# Editing a nanobody against a cyanobacterial DUF3368 protein

A lone methionine lies among the glycines, leucines and valines of one surface of the target, a DUF3368 domain-containing protein from Cyanophyceae. Several arginines add positive charge to the same site. All structures and outcomes here were predicted by computer, and none was tested experimentally.

Target: MGDHPAAQQVQDLSWLQVVTVNNQRLVEELQESFHLDLGESEAIALAEETKADQLLIDERAARRVALERKLPLIGTMGVLVLAKRQSLIPNVKDVLKQRQDRGTRISNHLYEQVLTLAQEI

Starting nanobody: EVQLVESGGGLVQAGGFLRLSCELRGSTFGFYETAWFRQAPGKEREFVAGMSLGPIYAEFVKGRFTISRDNAKSTVYLQMSSLKPEDTAIYFCARTNYFGFGLDPDEFQYWGRGTQVTVSS

Predicted starting complex, target first:
């Protein structure tokens, strides 16, 4: 029996709600016809049936499918910019550096756009 | 449904000025990006400038073009100055429901019909 830090952290987050997807036919269709994984397919189906204000997706294929379905999307870079502008993190630059140090590729144009919108350049 | 209506294109001599307008109907701006793309004959559409929480510019037009937004008129403007023959293209206004700083036309779901800009030498 081992410690489950990630699972414990999720359970400790009072702002996080876990819900079940009702439209399982859509989930299956997204997996079969659009080759999305289960998590992506469930996220898209849930966003539609709950009329979610935002759906967080970074993976390119899943993003395209969600946008074709007219869902309101936000990416990780968008979350960082909003968090910075709401003073929830001190700066986006440090987070981008850590991601680049871990091998994440960020184009120079995206980097500059993100920092400009975060008001750090 | 979201609709985009461009205007302000035309014929202008090199070094001249134009102001393009893009009226957004059927939605509000919010933080979602409304952007200008352009397409010259035989070329791919390319990002020019976008407006979300603030302006974003492609490197090749930075300093010559200014994007702005008038929320009361639901309109985004592209003020183009120091125009060159290389700027000759059809200019399209586009809108995305993705807040993640996309520059790729595939991330935009709503497009205007385009307005021709021709810069003569």
């Amino acid at each position: 029996m081992g410690d489950h830090p990630a699972a414990q952290q999720v359970q400790d987050l009072s702002w996080l709600q876990v819900v079940t997807v009702n439209n399982q036919r859509l989930v299956e269709e997204l997996q079969e016809s659009f080759h999305l994984d289960l998590g992506e397919s469930e996220a898209i189906a849930l966003a539609e049936e709950t009329k979610a204000d935002q759906l967080l997706i970074d993976e390119r294929a899943a993003r395209r499918v969600a946008l074709e379905r007219k869902l309101p999307l936000i990416g990780t870079m968008g979350v960082l910019v909003l968090a910075k502008r709401q003073s929830l993190i001190p700066n986006v630059k440090d987070v981008l550096k850590q991601r680049q140090d871990r091998g994440t590729r960020i184009s120079n144009h995206l980097y500059e756009q993100v920092l400009t919108l975060a008001q750090e350049i | 449904e979201v609709q985009l209506v461009e205007s302000g294109g035309g014929l202008v001599q090199a070094g001249g000025f134009l102001r393009l307008s893009c009226e957004l109907r059927g939605s509000t701006f919010g933080f979602y990006e409304t952007a200008w793309f352009r397409q010259a004959p035989g070329k791919e559409r390319e990002f020019v400038a976008g407006m979300s929480l603030g302006p974003i510019y492609a490197e090749f037009v930075k300093g010559r073009f200014t994007i702005s937004r008038d929320n009361a008129k639901s309109t985004v403007y592209l003020q183009m100055s120091s125009l060159k023959p290389e700027d000759t293209a059809i200019y399209f206004c586009a809108r995305t429901n993705y807040f993640g700083f996309g520059l790729d036309p595939d991330e935009f779901q709503y497009w205007g019909r385009g307005t021709q800009v021709t810069v003569s030498s």

Numbering is sequential along each chain, not an antibody scheme. Every edit was made to the nanobody, and each variant was compared with the template, meaning the best design up to that point.

## Tyrosine in place of Gly100, glycine in place of Phe101

In CDR3, Gly100 only grazed the target, while Phe101 lay against target Met77, Gly78, Val81, Leu110, Val114 and Leu117. In predicted binding, the advantage went to the template by a wide margin.

The variant could not be placed reliably. Moving the ring one position earlier probably uncovered the hydrophobic patch, crowded the space beside it, or both.

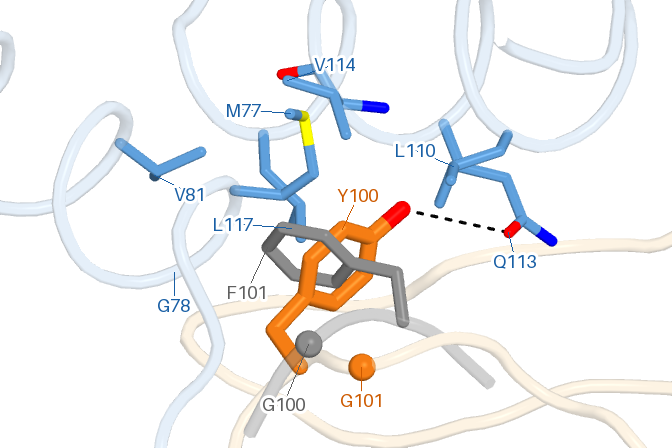
Edits at 100 and 101 near target Met77, Val81 and Leu110, with old side chains gray, new ones orange and target residues blue. The close-ups each come from a single predicted structure, whose polar contacts are dashed; the text follows the consensus of the predictions, so the two can differ.

## Phenylalanine in place of Gly54, methionine in place of Asn97

Gly54 in CDR2 brushed target Leu117, and Asn97 in CDR3 hydrogen-bonded to target Leu73, backbone to backbone. One would expect this variant to bind far more weakly than the template.

No dependable pose emerged. Methionine can make the same backbone bond, so side-chain bulk at either position is a likelier explanation.

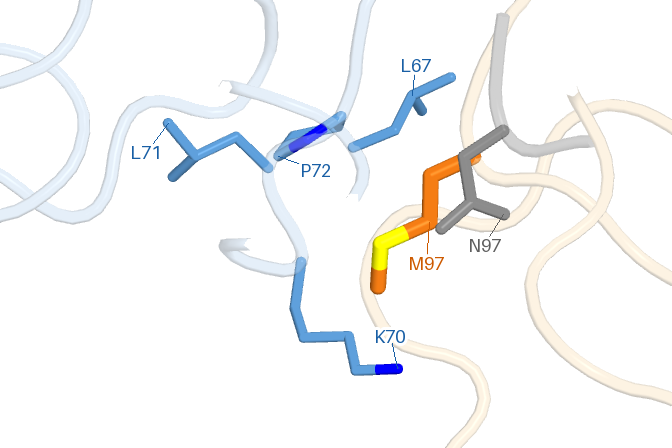
Methionine in place of Asn97, beside target Leu67, Lys70, Leu71 and Pro72.

## Asparagine in place of Gly54, serine in place of Tyr98, arginine in place of Gly100

Both glycines made only glancing contact, whereas Tyr98 in CDR3 rested on target Arg63, Leu67, Leu73 and Gly75. Following these edits, the modelled complex was much less stable.

Its geometry was uncertain. Serine presumably gave up the ring's packing, and arginine may have been too large and too positive near target Arg63.

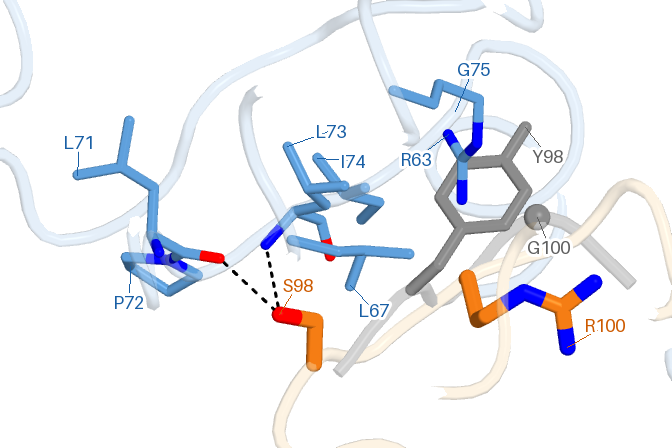
Serine at 98 and arginine at 100, with target Arg63, Leu67 and Leu73.

## Leucine in place of Tyr98, glycine in place of Phe99

Next to Tyr98 and its contacts around target Leu67, Phe99 paired its backbone with target Leu73 and Gly75 and touched Ile74, Gly78 and Leu82. The binding prediction strongly favored the template.

The variant found no convincing position. A flexible glycine may have loosened the backbone pairing just as two rings were lost.

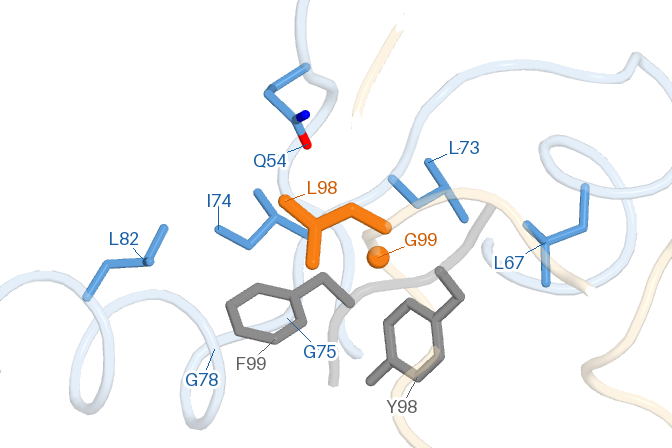
Leucine at 98 and glycine at 99, laid onto the earlier pose near target Leu67, Ile74 and Leu82.

## Leucine in place of Ile56, phenylalanine in place of Tyr98

Ile56 in CDR2 touched target Gln113 and Leu117, and Tyr98 lay against target Arg63, Leu67, Leu73 and Gly75. One would expect about equally tight binding, so the template stayed.

Both replacements kept those contacts, and Phe98 added target Ile74. Elsewhere, CDR1 let go of target Gln54 and reached Leu82. The tyrosine hydroxyl therefore seemed dispensable in this setting.

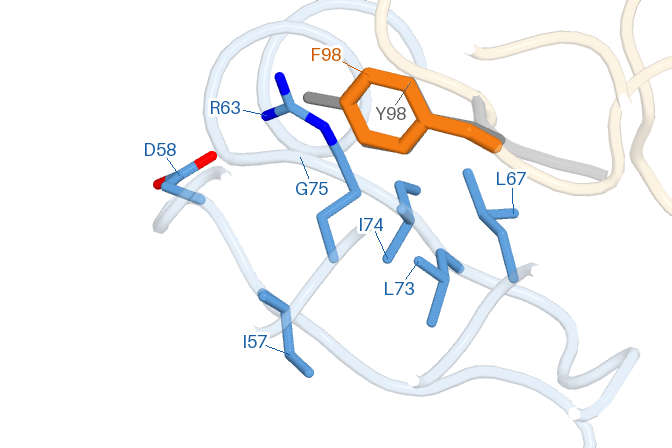
Phenylalanine in place of Tyr98, among target Arg63, Leu67, Leu73 and Ile74.

## Lysine in place of Gly54, valine in place of Leu103, phenylalanine in place of Tyr110

Gly54 skimmed target Leu117. In CDR3, Leu103 met target His109 and Gln113, and Tyr110 met target Lys70. After the edits, the predicted complex was far less stable.

There was no trustworthy pose to inspect. A long, charged lysine beside a target leucine is one plausible cause.

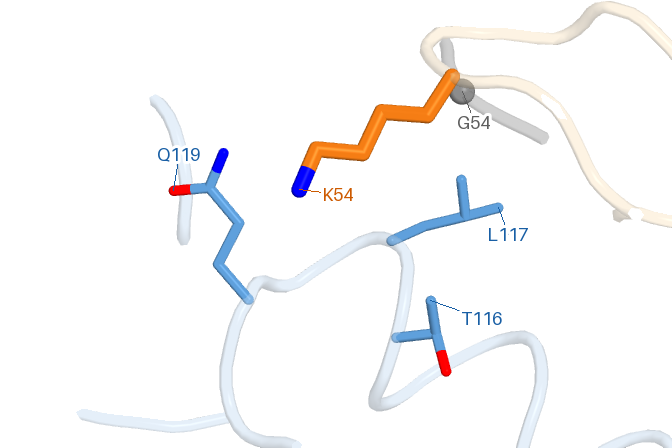
Lysine in place of Gly54, near target Thr116, Leu117 and Gln119.

## Tyrosine in place of Phe31, threonine in place of Gly54, phenylalanine in place of Tyr98

Phe31 in CDR1 leaned on target Gln54, the binder's Gly54 grazed target Leu117, and Tyr98 sat against target Arg63 and Leu67. In computed binding, the template had the advantage.

The variant's placement was unresolved. Because Phe98 had been tolerated earlier, suspicion falls on the other two edits.

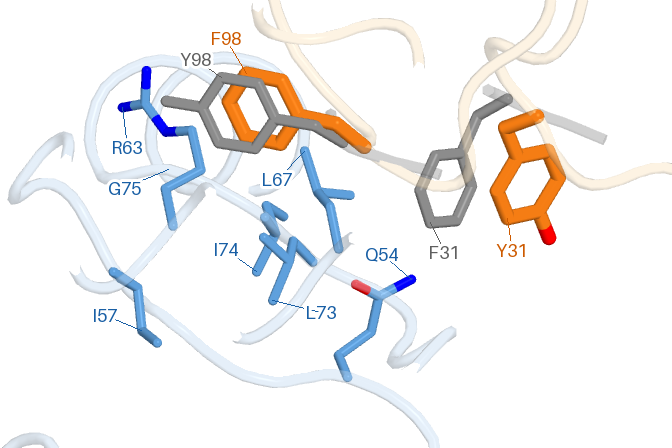
Phenylalanine at 98 and tyrosine at 31, with target Gln54, Arg63 and Leu67.

## Threonine in place of Tyr32, leucine in place of Pro55, tryptophan in place of Phe99

Tyr32 in CDR1 hydrogen-bonded to target Gln54 and touched Pro72. Pro55 in CDR2 brushed target Thr116 and Leu117, and Phe99 covered target Ile74, Gly78 and Leu82. One would expect much weaker binding than the template's.

No reliable arrangement appeared. Tryptophan may have been too bulky, though losing the tyrosine or the loop-stiffening proline could also have mattered.

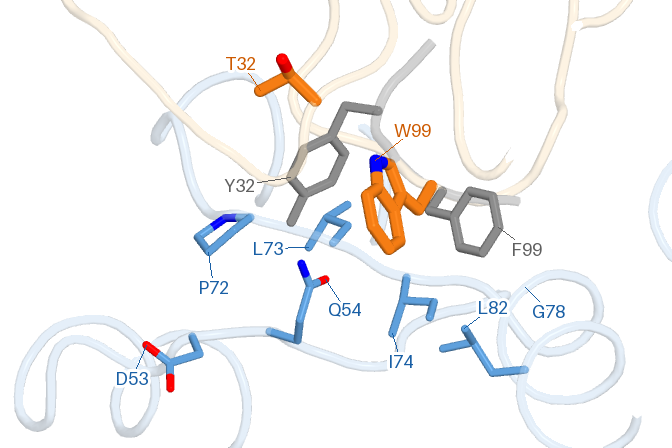
Tryptophan at 99 and threonine at 32, near target Gln54, Pro72, Ile74 and Leu82.

## Isoleucine in place of Asn97, phenylalanine in place of Tyr110

Asn97 made its backbone bond to target Leu73, and Tyr110 rested on target Lys70. With these edits, the modelled complex was less stable.

Both interactions survived, and Ile97 added packing against target Leu67, Lys70, Leu71 and Pro72. The contacts do not explain the decline, a reminder that more contact need not mean a better design.

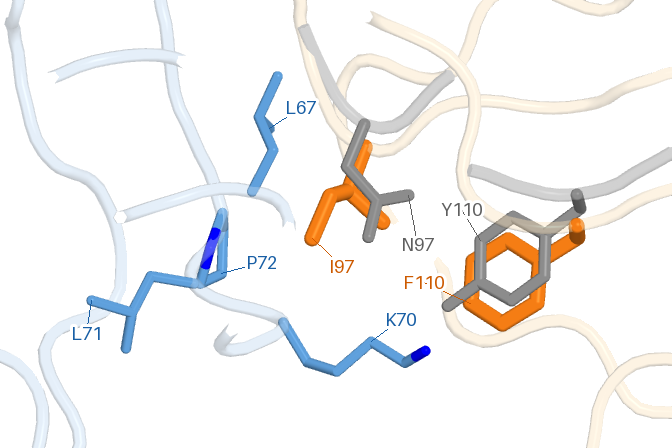
Isoleucine at 97 and phenylalanine at 110, beside target Leu67, Lys70 and Pro72.

## Aspartate in place of both Glu107 and Gln109

In CDR3, Glu107 formed a salt bridge with target Arg63, and Gln109 touched target Leu67. Predicted binding was roughly a tie, and the template was kept.

Asp107 held the bridge and also packed against that arginine, while Asp109 still reached target Leu67. The shorter acid apparently served about as well at 107.

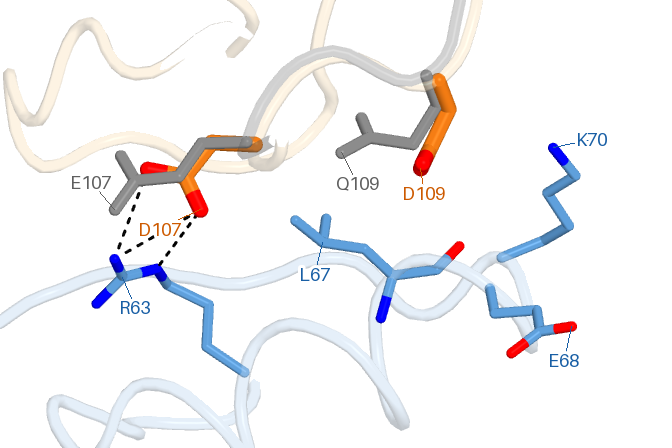
Aspartates at 107 and 109, with target Arg63, Leu67 and Glu68.

## Aspartate in place of Leu53, glutamate in place of Phe99

Leu53 in CDR2 lay against target Arg85, while Phe99 bonded to the target's Leu73–Gly75 loop and reached Leu82. One would expect this variant to bind more weakly.

The nanobody took a different pose, with Asp53 hydrogen-bonded to target Ser107 and Glu99 making a backbone hydrogen bond with target Arg63. Burying carboxylates against a nonpolar surface is costly, which probably disfavored the original arrangement.

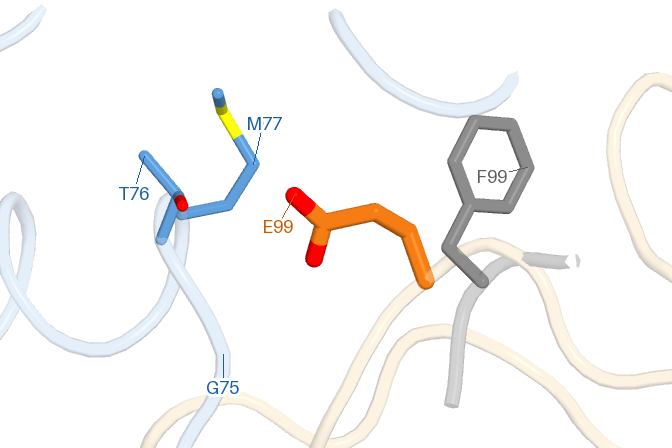
Glutamate in place of Phe99 near target Gly75, Thr76 and Met77, with the old binder laid onto the new pose.

## Glycine in place of Ala58, valine in place of Phe99, leucine in place of Gln109

Ala58 in CDR2 had no lasting contact, Phe99 covered target Ile74, Gly78 and Leu82, and Gln109 touched target Leu67. In predicted binding, the advantage went to the variant, which became the template.

Val99 kept both backbone bonds and the contact with target Ile74, while the binder's Leu53 settled onto target Gly78, Val81 and Leu82. Leu109 met target Leu67 and Glu68, and Gly58 grazed target His109. Valine may have made room for Leu53, and leucine may suit target Leu67 better than glutamine, but no edit was tested alone.

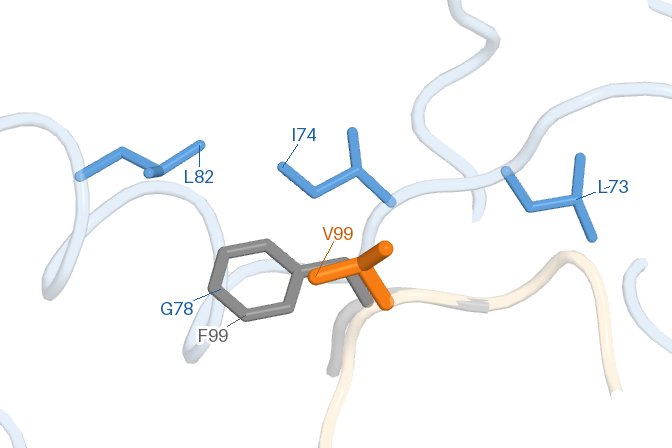
Valine in place of Phe99, beside target Leu73, Ile74, Gly78 and Leu82.

## Glutamine in place of Tyr57, valine in place of Asn97, lysine in place of Glu107

Tyr57 in CDR2 made backbone hydrogen bonds with target His109 and Gln113, Asn97 paired with target Leu73, and Glu107 bridged to target Arg63. Following the edits, the computed complex was much less stable.

No clear pose remained. Lysine would face a like charge where there had been a salt bridge, a likely penalty, although the other edits may have contributed.

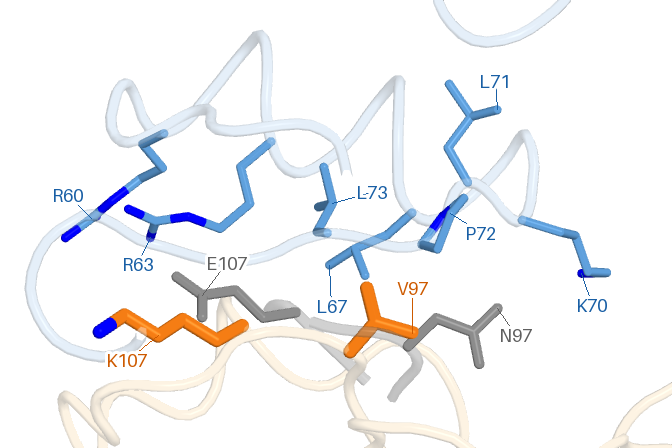
Valine at 97 and lysine at 107, with target Arg60, Arg63 and Leu73.

## Tyrosine in place of Leu103, aspartate in place of Glu107

Leu103 no longer had a consistent contact, and Glu107 still paired with target Arg63. One would expect tighter binding from this variant, and both edits were carried forward.

Asp107 kept the bridge and added packing against target Arg63 and Leu67, while Tyr103 found no steady partner. Since Asp107 had earlier been part of a tie, the gain may depend on its new surroundings or on an indirect effect of tyrosine.

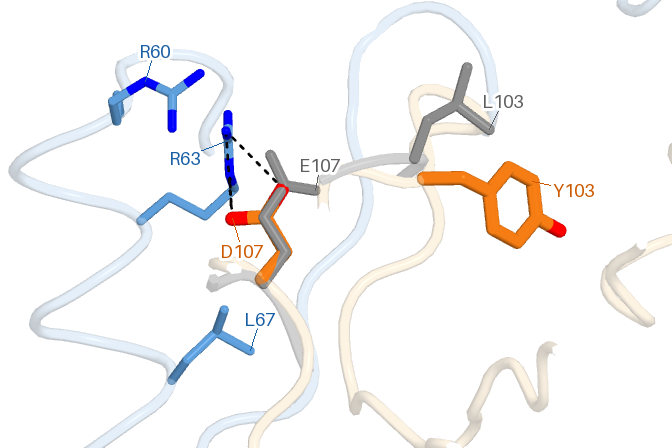
Aspartate at 107 and tyrosine at 103, with target Arg60, Arg63 and Leu67.

## Asparagine in place of Phe31, glutamate in place of Asp104

Phe31 now only brushed target Gln54, and Asp104 in CDR3 formed a salt bridge with target Arg60. After these edits, the predicted complex was more stable, making this the template.

Asn31 had no persistent contact, and Glu104 packed against target Arg60 without the bridge. Elsewhere, Tyr98 gained a hydrogen bond to target Arg63, and several packing contacts came or went. The edited residues' own contacts offer no clear explanation.

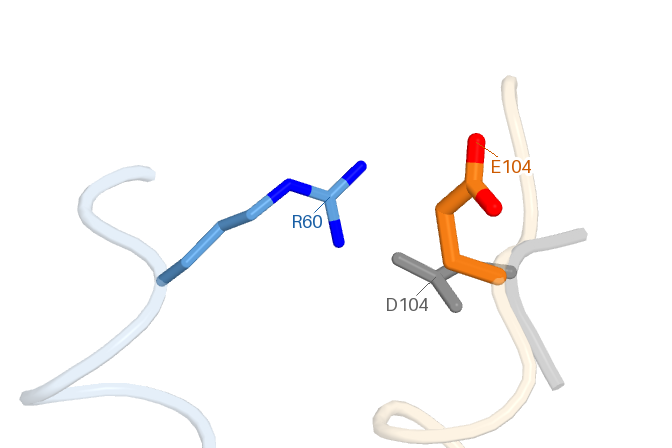
Glutamate in place of Asp104, beside target Arg60.

## Glutamate in place of Leu53, isoleucine in place of Gly54

Leu53 covered target Gly78, Val81 and Leu82 and made a backbone hydrogen bond with Arg85. Gly54 skimmed target Leu117. The binding prediction heavily favored the template.

Glu53 formed a salt bridge with target Arg85 and Ile54 met target Leu117, but the leucine's packing and Tyr57's hydrogen bonds disappeared. The new charge pair apparently could not repay those losses.

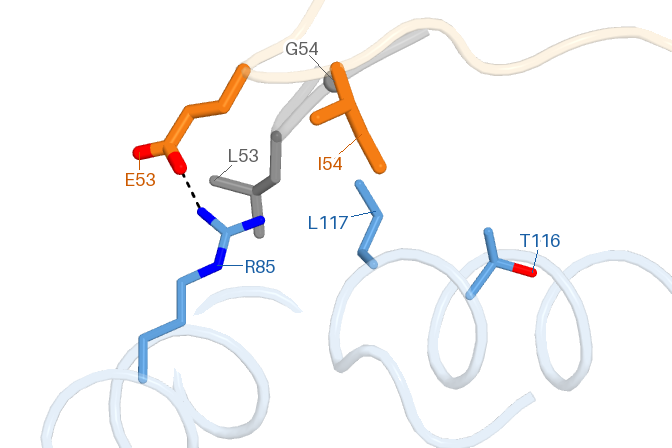
Glutamate at 53 and isoleucine at 54 near target Arg85 and Leu117, with the old binder laid onto the new pose.

## Valine in place of Leu53, alanine in place of Glu104

Leu53 sat on target Gly78, Val81 and Leu82, and Glu104 on target Arg60. One would expect far weaker binding than the template's.

Val53 touched only target Arg85, Ala104 made no regular contact, and Tyr98 lost its hydrogen bond to target Arg63. Shortening both side chains probably loosened two parts of the interface at once.

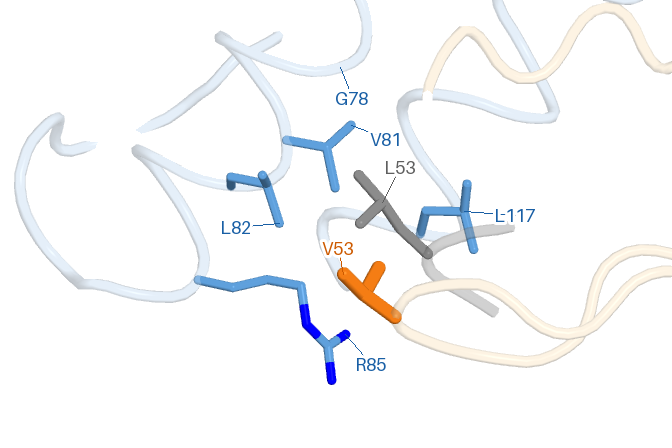
Valine in place of Leu53, with target Gly78, Val81, Leu82 and Arg85.

## Valine in place of Leu53, leucine in place of Phe101, aspartate in place of Glu104

Leu53 and Glu104 had those same partners, while Phe101 spanned target Met77, Val81, Leu110, Gln113, Val114 and Leu117. With the edits, the modelled complex was less stable.

This time Val53 retained target Val81 and Leu82, and Asp104 bridged to target Arg60. Leu101, however, reached only target Met77, Gly78 and Leu117, suggesting that it underfilled the patch.

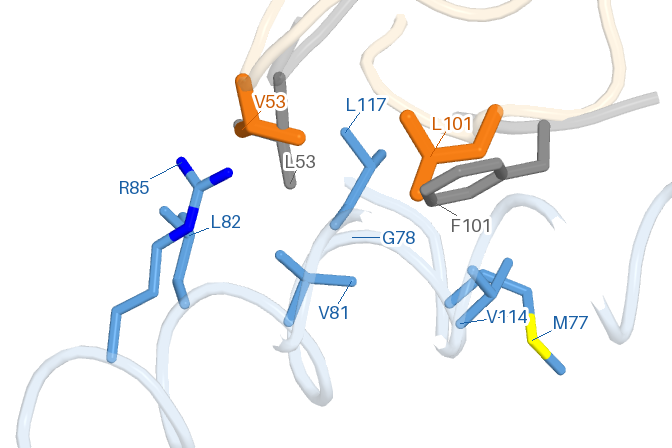
Leucine at 101 and valine at 53, among target Met77, Val81, Leu82 and Leu117.

## The best design and what the target wants

The best design carried Asn31, Gly58, Val99, Tyr103, Glu104, Asp107 and Leu109. Its predicted binding was far better than the starting nanobody's, and its interface was modelled with confidence.

Final nanobody: EVQLVESGGGLVQAGGFLRLSCELRGSTFGNYETAWFRQAPGKEREFVAGMSLGPIYGEFVKGRFTISRDNAKSTVYLQMSSLKPEDTAIYFCARTNYVGFGYEPDDFLYWGRGTQVTVSS

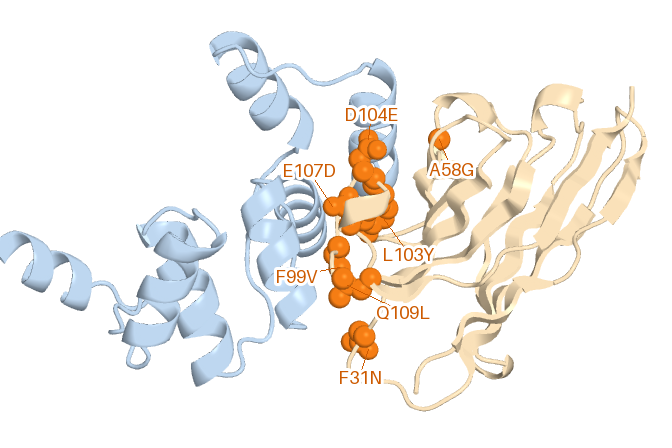
The final complex, with the target pale blue, the binder pale orange and side chains that differ from the start as orange spheres.

The predictions favor a CDR3 whose backbone pairs with target Leu73 and Gly75 through Asn97 and a compact hydrophobic residue such as Val99. They favor an aromatic ring at 98 against target Arg63 and Leu67, phenylalanine at 101 on the patch around target Met77, and leucine at 53 over target Val81 and Leu82. Acidic side chains at 104 and 107 suit target Arg60 and Arg63, leucine at 109 suits target Leu67, and backbone hydrogen bonds link Tyr57 to target His109 and Gln113.

Because edits always came in groups, the cautions are inferences. The predictions argue against stripping the rings at 98 or 101, putting acids at 53 or 99, reversing the charge at 107, or making 97 hydrophobic. They also favor keeping the binder's Gly54 and Gly100, since every variant that enlarged either fared worse.